# Tuning a minibinder against bacterial GlcNAc-PI de-N-acetylase

Our target is a bacterial GlcNAc-PI de-N-acetylase.

Target sequence: MKKSRKTRLIIMAHPDDPELSSGGTIAQWVQEGDVHYIIVSCGEKGTWDRNASPFMVAETREKEARSAARFLGVKKVVFLRKPDGAVDAEGCLKIELAVLIRHLKPYTIVTNDPWYRMFHPDHRATGHAVIEAIMIARDWHFCLSLVEVGLKPYRPRELLLTPTDRATFINDITTTYAKKMKAIKCHKSQLKLLPNWERRITQYLMDYGKKINATYAEGFHKMRV

Starting binder: DDDDDAYDQRLRQQILAAALFAKLYEETDDPEDKKELKKILKKFLKFFKRFAKRTKNPKYKRELRRIIRFLERVLKRNRRR

Predicted structure:
């Protein structure tokens, strides 16, 4: 019998990142405790149509992300709505994230690996902002007046970075693979831009599964914080 | 001047946090979340009112009155469900 429930917080740059990176693991975690999302950017540049309205793209992607989150059983979804392509780790983002970390009190945080150079600049900026926000959230000297409103210093226990080329924790998702794939299908506007996405994602999950003698797995770079 | 720098940083962070929680409060449909966020916003409002009373800087007084009015409108709008 478990003595405590673990809250998990997924902080990602773009609306479809949580399901693509961690959907199988999230499907397991929602059965163990609360899972929350923070989505940093609107993803309004997620189209090749130069005539598409950025507002309409962002609204569509936000609806799709809420549907995927609801399907997986995610409890809260927060959209920060930073402009796509302009996420700035040095701006107010790290403060907003630190405040939300104090509020949500996550045991585990999952975010973009900022050292994985194959990714969009927003992923790099998001990962850096999260790492800084973790340090800010636990710093007793940061903004003492926030303590007066009940936002006390808080230290998460672990940080998981994904996708990564330096995985140190590989989680068997064989029993939740089907849930992951169904959640990804909620992102209809993005999937039509990705030919053979199901085969490519499945192969990626099988490659990780092979490392631990499982059919499907998700890989993370795990840090104690 | 050093006091002004400290007020600037503290005020900006508090206003940023209050605005963030006001947005979360307006967007949530969960009654339990709404109760919790309402408590947080009321604490921000009390803090800003206390700070507005004490500050001698007219720029800060003006900014504090602006966030106070904003939070009061947010809390009032959500009473009329």
């Amino acid at each position: 019998m478990k003595k405590s429930r673990k809250t998990r917080l997924i902080i990602m740059a773009h609306p479809d990142d949580p399901e693509l990176s961690s959907g199988g693991t999230i499907a397991q975690w929602v059965q163990e405790g609360d899972v929350h999302y923070i989505i940093v950017s609107c993803g309004e540049k997620g189209t090749w149509d130069r005539n598409a309205s950025p507002f309409m793209v962002a609204e569509t992607r936000e609806k799709e992300a809420r549907s995927a989150a609801r399907f997986l059983g995610v409890k809260k979804v927060v959209f920060l709505r930073k402009p796509d392509g302009a996420v700035d780790a040095e701006g107010c983002l790290k403060i907003e994230l630190a405040v939300l970390i104090r509020h949500l009190k996550p045991y585990t945080i999952v975010t973009n690996d900022p050292w994985y150079r194959m990714f969009h600049p927003d992923h790099r900026a998001t990962g850096h902002a999260v790492i800084e926000a973790i340090m800010i959230a636990r710093d007793w000297h940061f903004c003492l007046s926030l303590v007066e409103v009940g936002l006390k210093p808080y230290r998460p226990r672990e940080l998981l970075l994904t996708p990564t080329d330096r995985a140190t924790f590989i989680n068997d998702i064989t029993t939740t693979y089907a849930k992951k794939m169904k959640a990804i299908k909620c992102h209809k506007s993005q999937l039509k831009l990705l030919p053979n996405w199901e085969r490519r994602i499945t192969q990626y999950l099988m490659d990780y599964g092979k490392k631990i003698n499982a059919t499907y797995a998700e890989g993370f770079h795990k840090m104690r914080v | 001047d050093d006091d002004d720098d400290a007020y600037d940083q503290r005020l900006r962070q508090q206003i940023l946090a209050a605005a963030l929680f006001a947005k979360l409060y307006e967007e949530t449909d969960d009654p339990e979340d709404k109760k919790e966020l309402k408590k947080i916003l009321k604490k921000f409002l009390k803090f800003f009112k206390r700070f507005a009373k004490r500050t001698k800087n007219p720029k800060y007084k003006r900014e504090l009155r602006r966030i106070i009015r904003f939070l009061e409108r947010v809390l009032k709008r959500n009473r009329r469900r």

Every structure and outcome here comes from computation, and none has been confirmed by experiment.

## Variant 1

We begin with E27D: predicted binding improves over the starting design. In the binder's first helix, Glu27 forms a salt bridge with Arg81, in a target loop, and Asp27 keeps it. The contacts alone don't explain the gain, though the shorter side chain may hold the charge in a better position. This becomes the parent, the best design so far, on which we build.

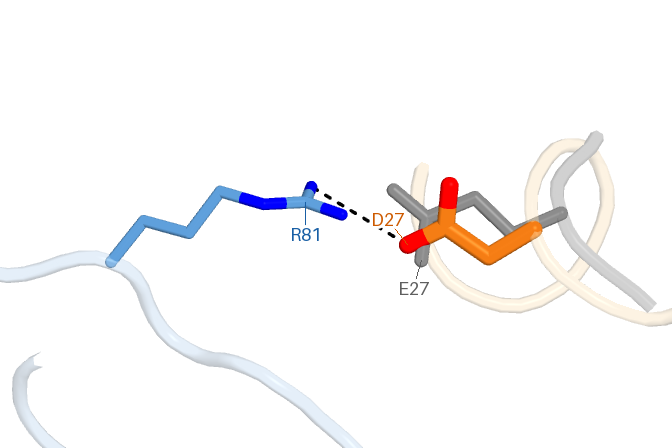
E27D beside target Arg81, with the old side chain in gray, the new one in orange and target residues in blue. These views use one predicted model apiece and draw its polar contacts as dashes; the text counts only contacts that most of the models share.

## Variant 2

Under D27K and K43Q together, predicted affinity drops sharply. Lys27 still lies against the target's Arg81, but a salt bridge has become a meeting of two positive charges. In the binder's second helix, Lys43 rested on target Val149, which Gln43 only grazes. Binder Leu20 also loses target Val99. The charge reversal is a natural suspect, but we can't separate the two changes. We keep the parent.

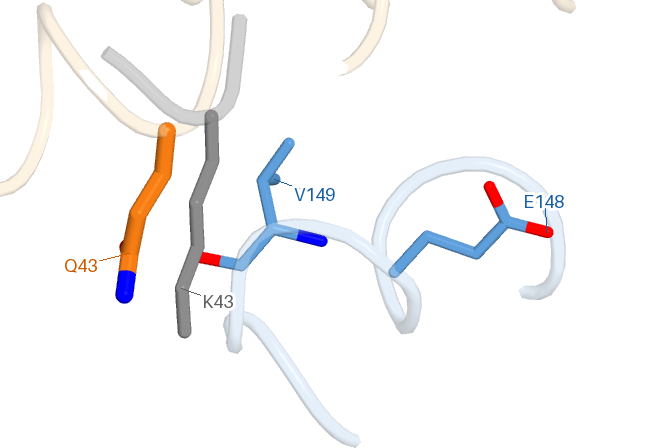
K43Q with target Glu148 and Val149.

## Variant 3

With F44S in place, the binder's hold is expected to loosen. Phe44, in the second helix, sits against the target's Leu146 and Val149, whereas serine hardly reaches Val149. Elsewhere, binder Gln14 picks up Leu146, and binder Leu16 loses target Cys92. A small polar side chain probably leaves this hydrophobic patch poorly covered, so Phe44 stays.

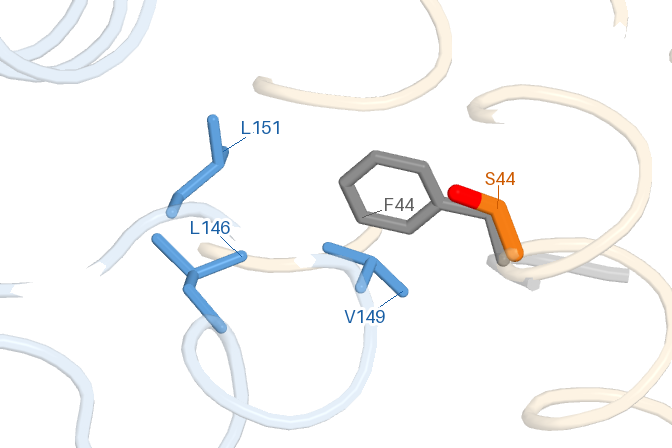
F44S with target Leu146, Val149 and Leu151.

## Variant 4

The Q14E variant is predicted to bind about as well as the parent. Gln14, in the first helix, touches the target's Ser145 and hydrogen-bonds to it. Glutamate gives up that bond while resting against Ser145 and Cys143. This suggests the hydrogen bond is worth little, or that the new contact offsets it. We don't carry the change forward.

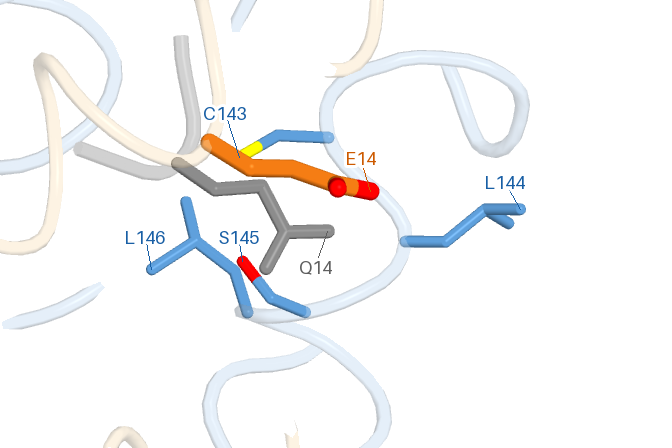
Q14E with target Cys143, Leu144, Ser145 and Leu146.

## Variant 5

Next come K43F and F44W: predicted binding deteriorates badly. In the parent, both positions touch the target's Val149, and Phe44 also covers Leu146. With both enlarged, the binder has no reliable modelled placement, so we can't read new contacts. Two bulky neighboring rings may crowd this patch, but neither can be blamed individually. Both are dropped.

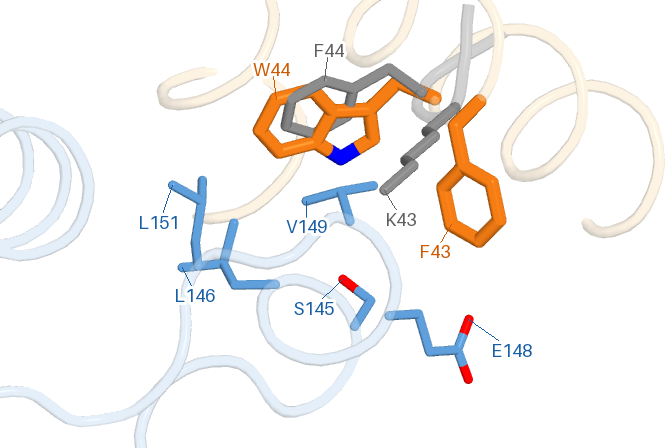
K43F and F44W with target Ser145, Leu146, Glu148, Val149 and Leu151.

## Variant 6

Under L16M and F21T, both in the first helix, computed affinity falls a long way. Met16 keeps leucine's partners on a target helix: Cys92, Ile95 and Glu96. Phe21 covered target Val99, His103 and Leu151, but Thr21 keeps only His103, adding a hydrogen bond to it.

The effects spread. Binder Leu24 moves from target Val78 to Leu100 and His103, and binder Asp33 loses its packing against target Lys76. The target's Arg81 loses its salt bridge with Asp27 and now has binder Lys23, a like charge, nearby. Lost hydrophobic cover at 21 may unsettle the interface, although Met16 could contribute too. The parent stands.

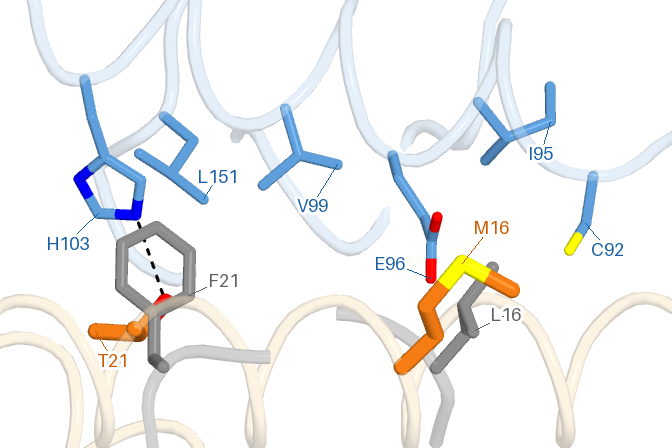
L16M and F21T with target Cys92, Ile95, Glu96, Val99, His103 and Leu151.

## Variant 7

If K43S is present, we expect the binder's hold to weaken. Serine still touches the target's Val149, as lysine did, so the contacts offer no clear explanation. Perhaps lysine's long chain covers the valine better, or its positive charge suits the nearby target Glu148. We keep Lys43.

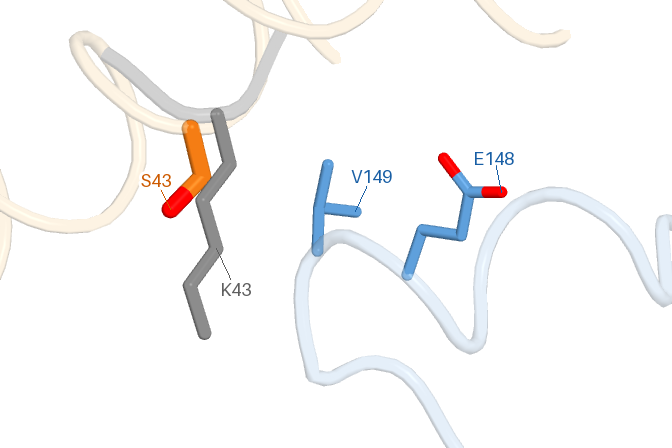
K43S with target Glu148 and Val149.

## Variant 8

The L16F variant is modelled as a much weaker binder than the parent. Phenylalanine meets the same target residues as leucine, Cys92, Ile95 and Glu96, so the list of partners doesn't account for the loss. We might infer that shape matters here, with a broad, rigid ring fitting the helix surface less well than a branched chain. Leu16 remains.

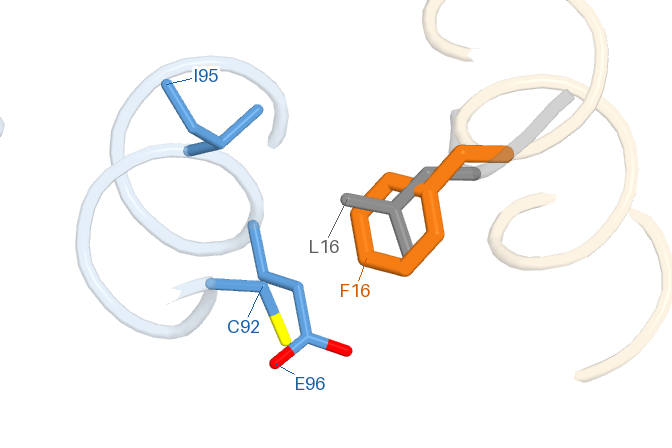
L16F with target Cys92, Ile95 and Glu96.

## Variant 9

Now Q13Y and F47L: predicted binding improves over the parent. In the first helix, Gln13 only brushed the target's Ile95, Phe142 and Cys143, while Tyr13 settles against Ile95 and Phe142. In the second helix, Leu47 keeps phenylalanine's contact with target Ser145. An aromatic ring meeting two hydrophobic side chains is a plausible source of the gain, but neither change is tested alone. Both go into the new parent.

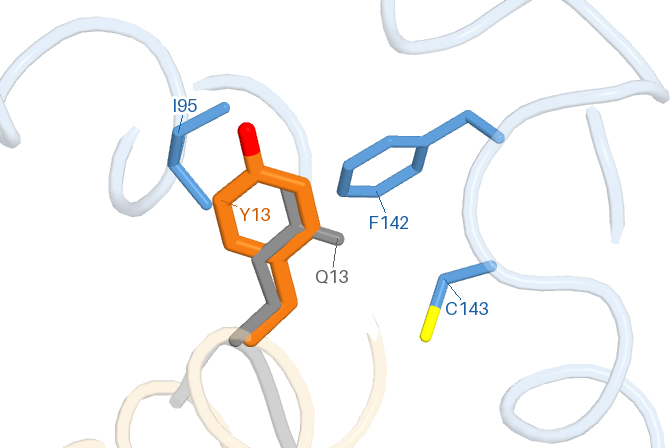
Q13Y with target Ile95, Phe142 and Cys143.

## Variant 10

Under Q14S, predicted affinity goes up. In this parent, Gln14 touches the target's Cys143 and hydrogen-bonds to Ser145. Serine loses the bond and only skims those two residues and Leu146.

But look at the second helix: binder Phe44 gains target Leu151, and binder Leu47 gains target Val149. The smaller side chain may let these hydrophobic residues settle closer. That would fit Q14E, which also lost the bond but kept the bulk, and made no real difference. Ser14 joins the parent.

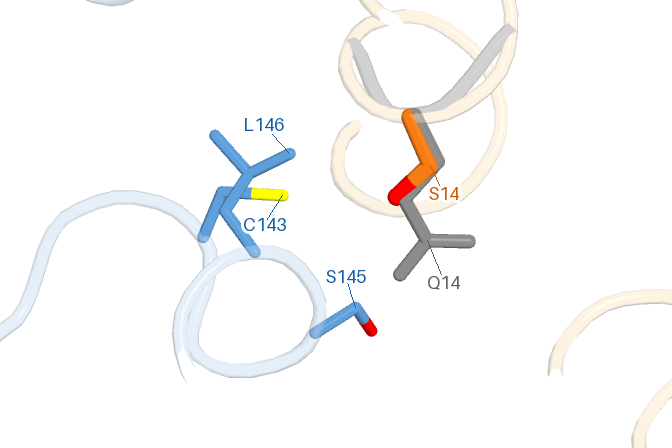
Q14S with target Cys143, Ser145 and Leu146.

## Variant 11

With K43R present, the binder's grip is expected to stay about the same. Arginine keeps lysine's contact with the target's Val149 and adds a hydrogen bond to its backbone, with no evident benefit. Either long, positive side chain seems to serve here. The parent keeps lysine.

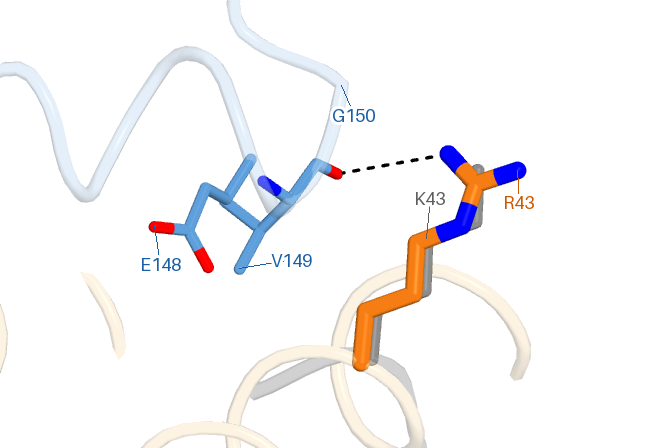
K43R with target Glu148, Val149 and Gly150.

## Variant 12

The Q9R variant is much like the parent in predicted binding. Position 9 lies early in the first helix, and neither glutamine nor arginine makes a lasting contact with the target. The added charge presumably has nothing to pair with across the interface, and we leave it out.

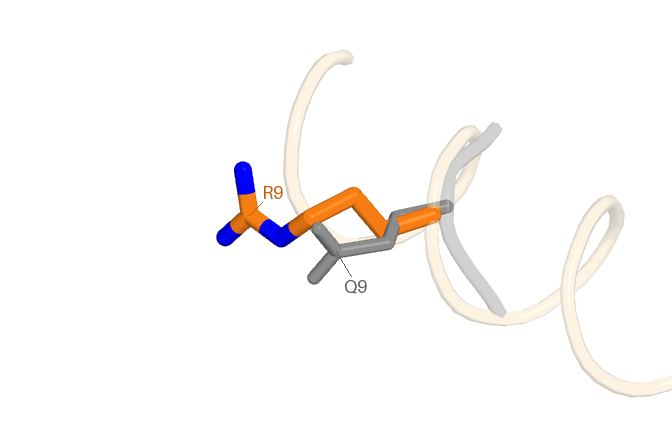
Q9R, with no target residue close enough to be drawn.

## Variant 13

Take F21L and F44M together: computed binding holds steady. Leu21 keeps the target's Val99 and Leu151 but loses His103. Met44 keeps Val149 but loses Leu146 and Leu151. Meanwhile binder Leu20 gains target Val99, and binder Asp30 forms a salt bridge with target Lys75. Binder Asp27 loses its bridge to target Arg81, and binder Lys23 comes near that positive charge.

Gains and losses may cancel. Set beside the threonine and serine variants, this suggests that 21 and 44 need hydrophobic bulk more than aromatic rings. The parent keeps both phenylalanines.

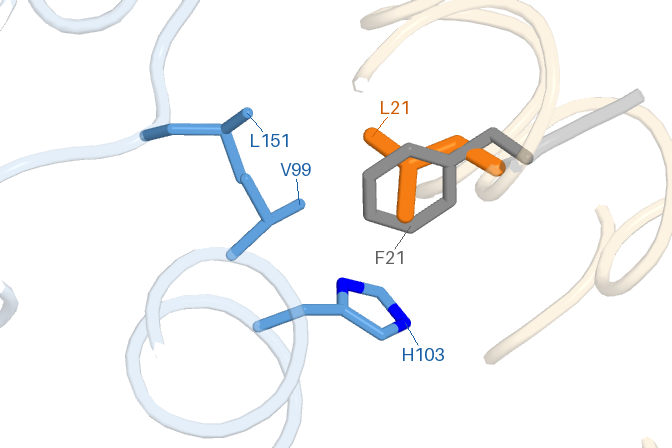
F21L with target Val99, His103 and Leu151.

## Variant 14

Under K76A, predicted affinity is essentially unchanged. This is the binder's own Lys76, in its third helix. Neither it nor alanine has a steady contact with the target, which probably explains the indifference. The change is not kept.

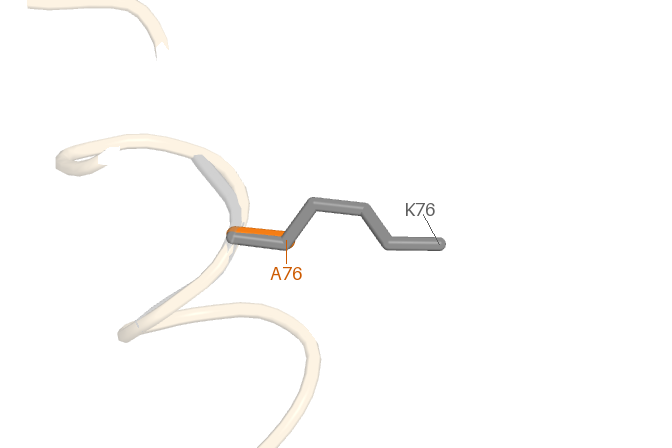
Binder change K76A, with no target residue near enough to show.

## Variant 15

When I40L is present, the modelled hold on the target stays much as it was. Ile40, in the second helix, barely reaches the target's His103 and Val149. Leucine rests against Val149 and Leu151, and binder Phe21 gains target Leu100. The extra contacts bring no clear gain, perhaps because neighboring side chains already cover this patch. Ile40 stays.

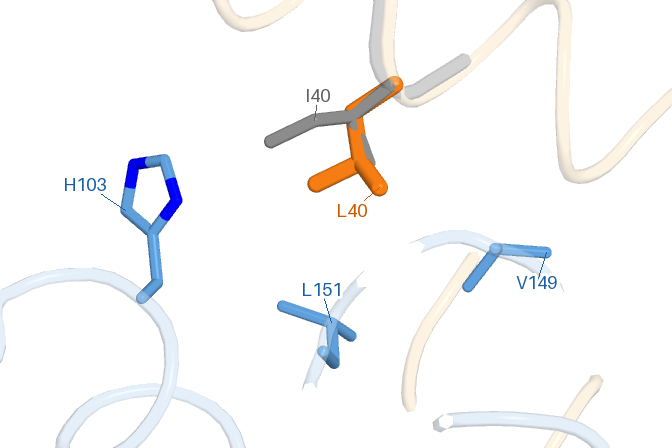
I40L with target His103, Val149 and Leu151.

## Variant 16

The L75F variant is predicted to bind about like the parent. Position 75 is in the binder's third helix, where neither leucine nor phenylalanine keeps contact with the target, so the ring likely adds nothing to the interface. We retain leucine.

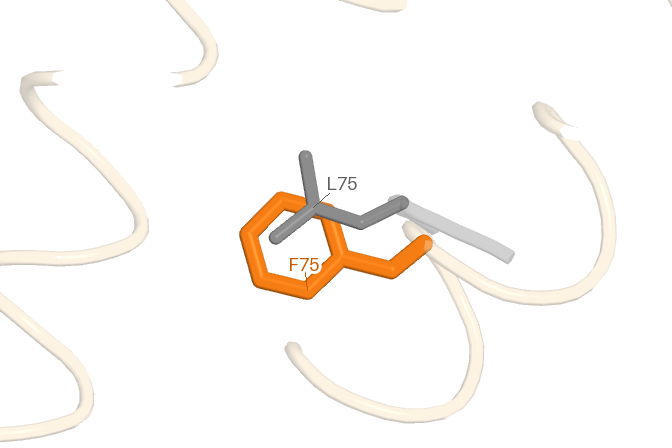
L75F, with no target residue within drawing range.

## What the predictions favor

The best design is variant 10, carrying E27D, Q13Y, F47L and Q14S. It is predicted to bind far better than the starting design, and its interface is modelled with confidence.

Final binder: DDDDDAYDQRLRYSILAAALFAKLYEDTDDPEDKKELKKILKKFLKLFKRFAKRTKNPKYKRELRRIIRFLERVLKRNRRR

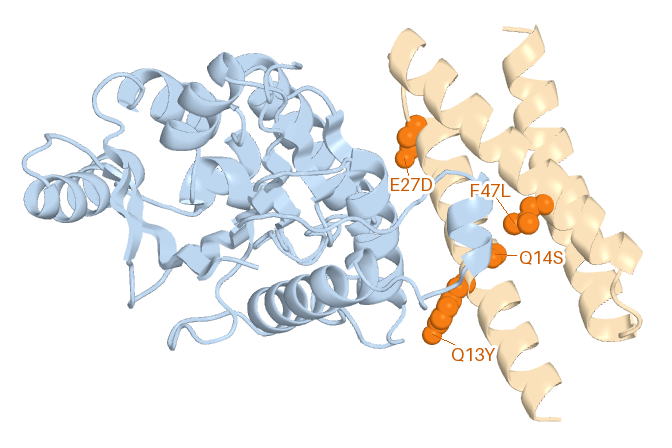
The final complex, with the target in pale blue, the binder in pale orange and side chains that differ from the start as orange spheres.

The predictions favor a largely hydrophobic face built from two binder helices. On the first, Tyr13 covers target Ile95, Phe142 and Cys143. Binder Leu16, Ala17, Leu20 and Phe21 follow the target helix from Cys92 to His103, and Leu24 reaches target Val78. On the second, Phe44 and Leu47 cover the target stretch from Ser145 to Leu151. Tyr13 and Leu47 are supported only as a pair.

Positions 21 and 44 appear to want sizeable hydrophobic side chains, 16 does best with leucine, 14 with a small serine, and 43 with a long, positive side chain. Around this core, binder Asp27 pairs with target Arg81, Asp33 and Glu36 with target Lys76, and Arg50 with target Glu148, though of these binder positions only 27 is varied.

The predictions argue against phenylalanine at 16 and serine at 43 or 44. On the evidence of paired changes, they also discourage lysine at 27, threonine at 21, and enlarging 43 and 44 together. Changes away from the interface, at binder positions 9, 75 and 76, offer no predicted gain.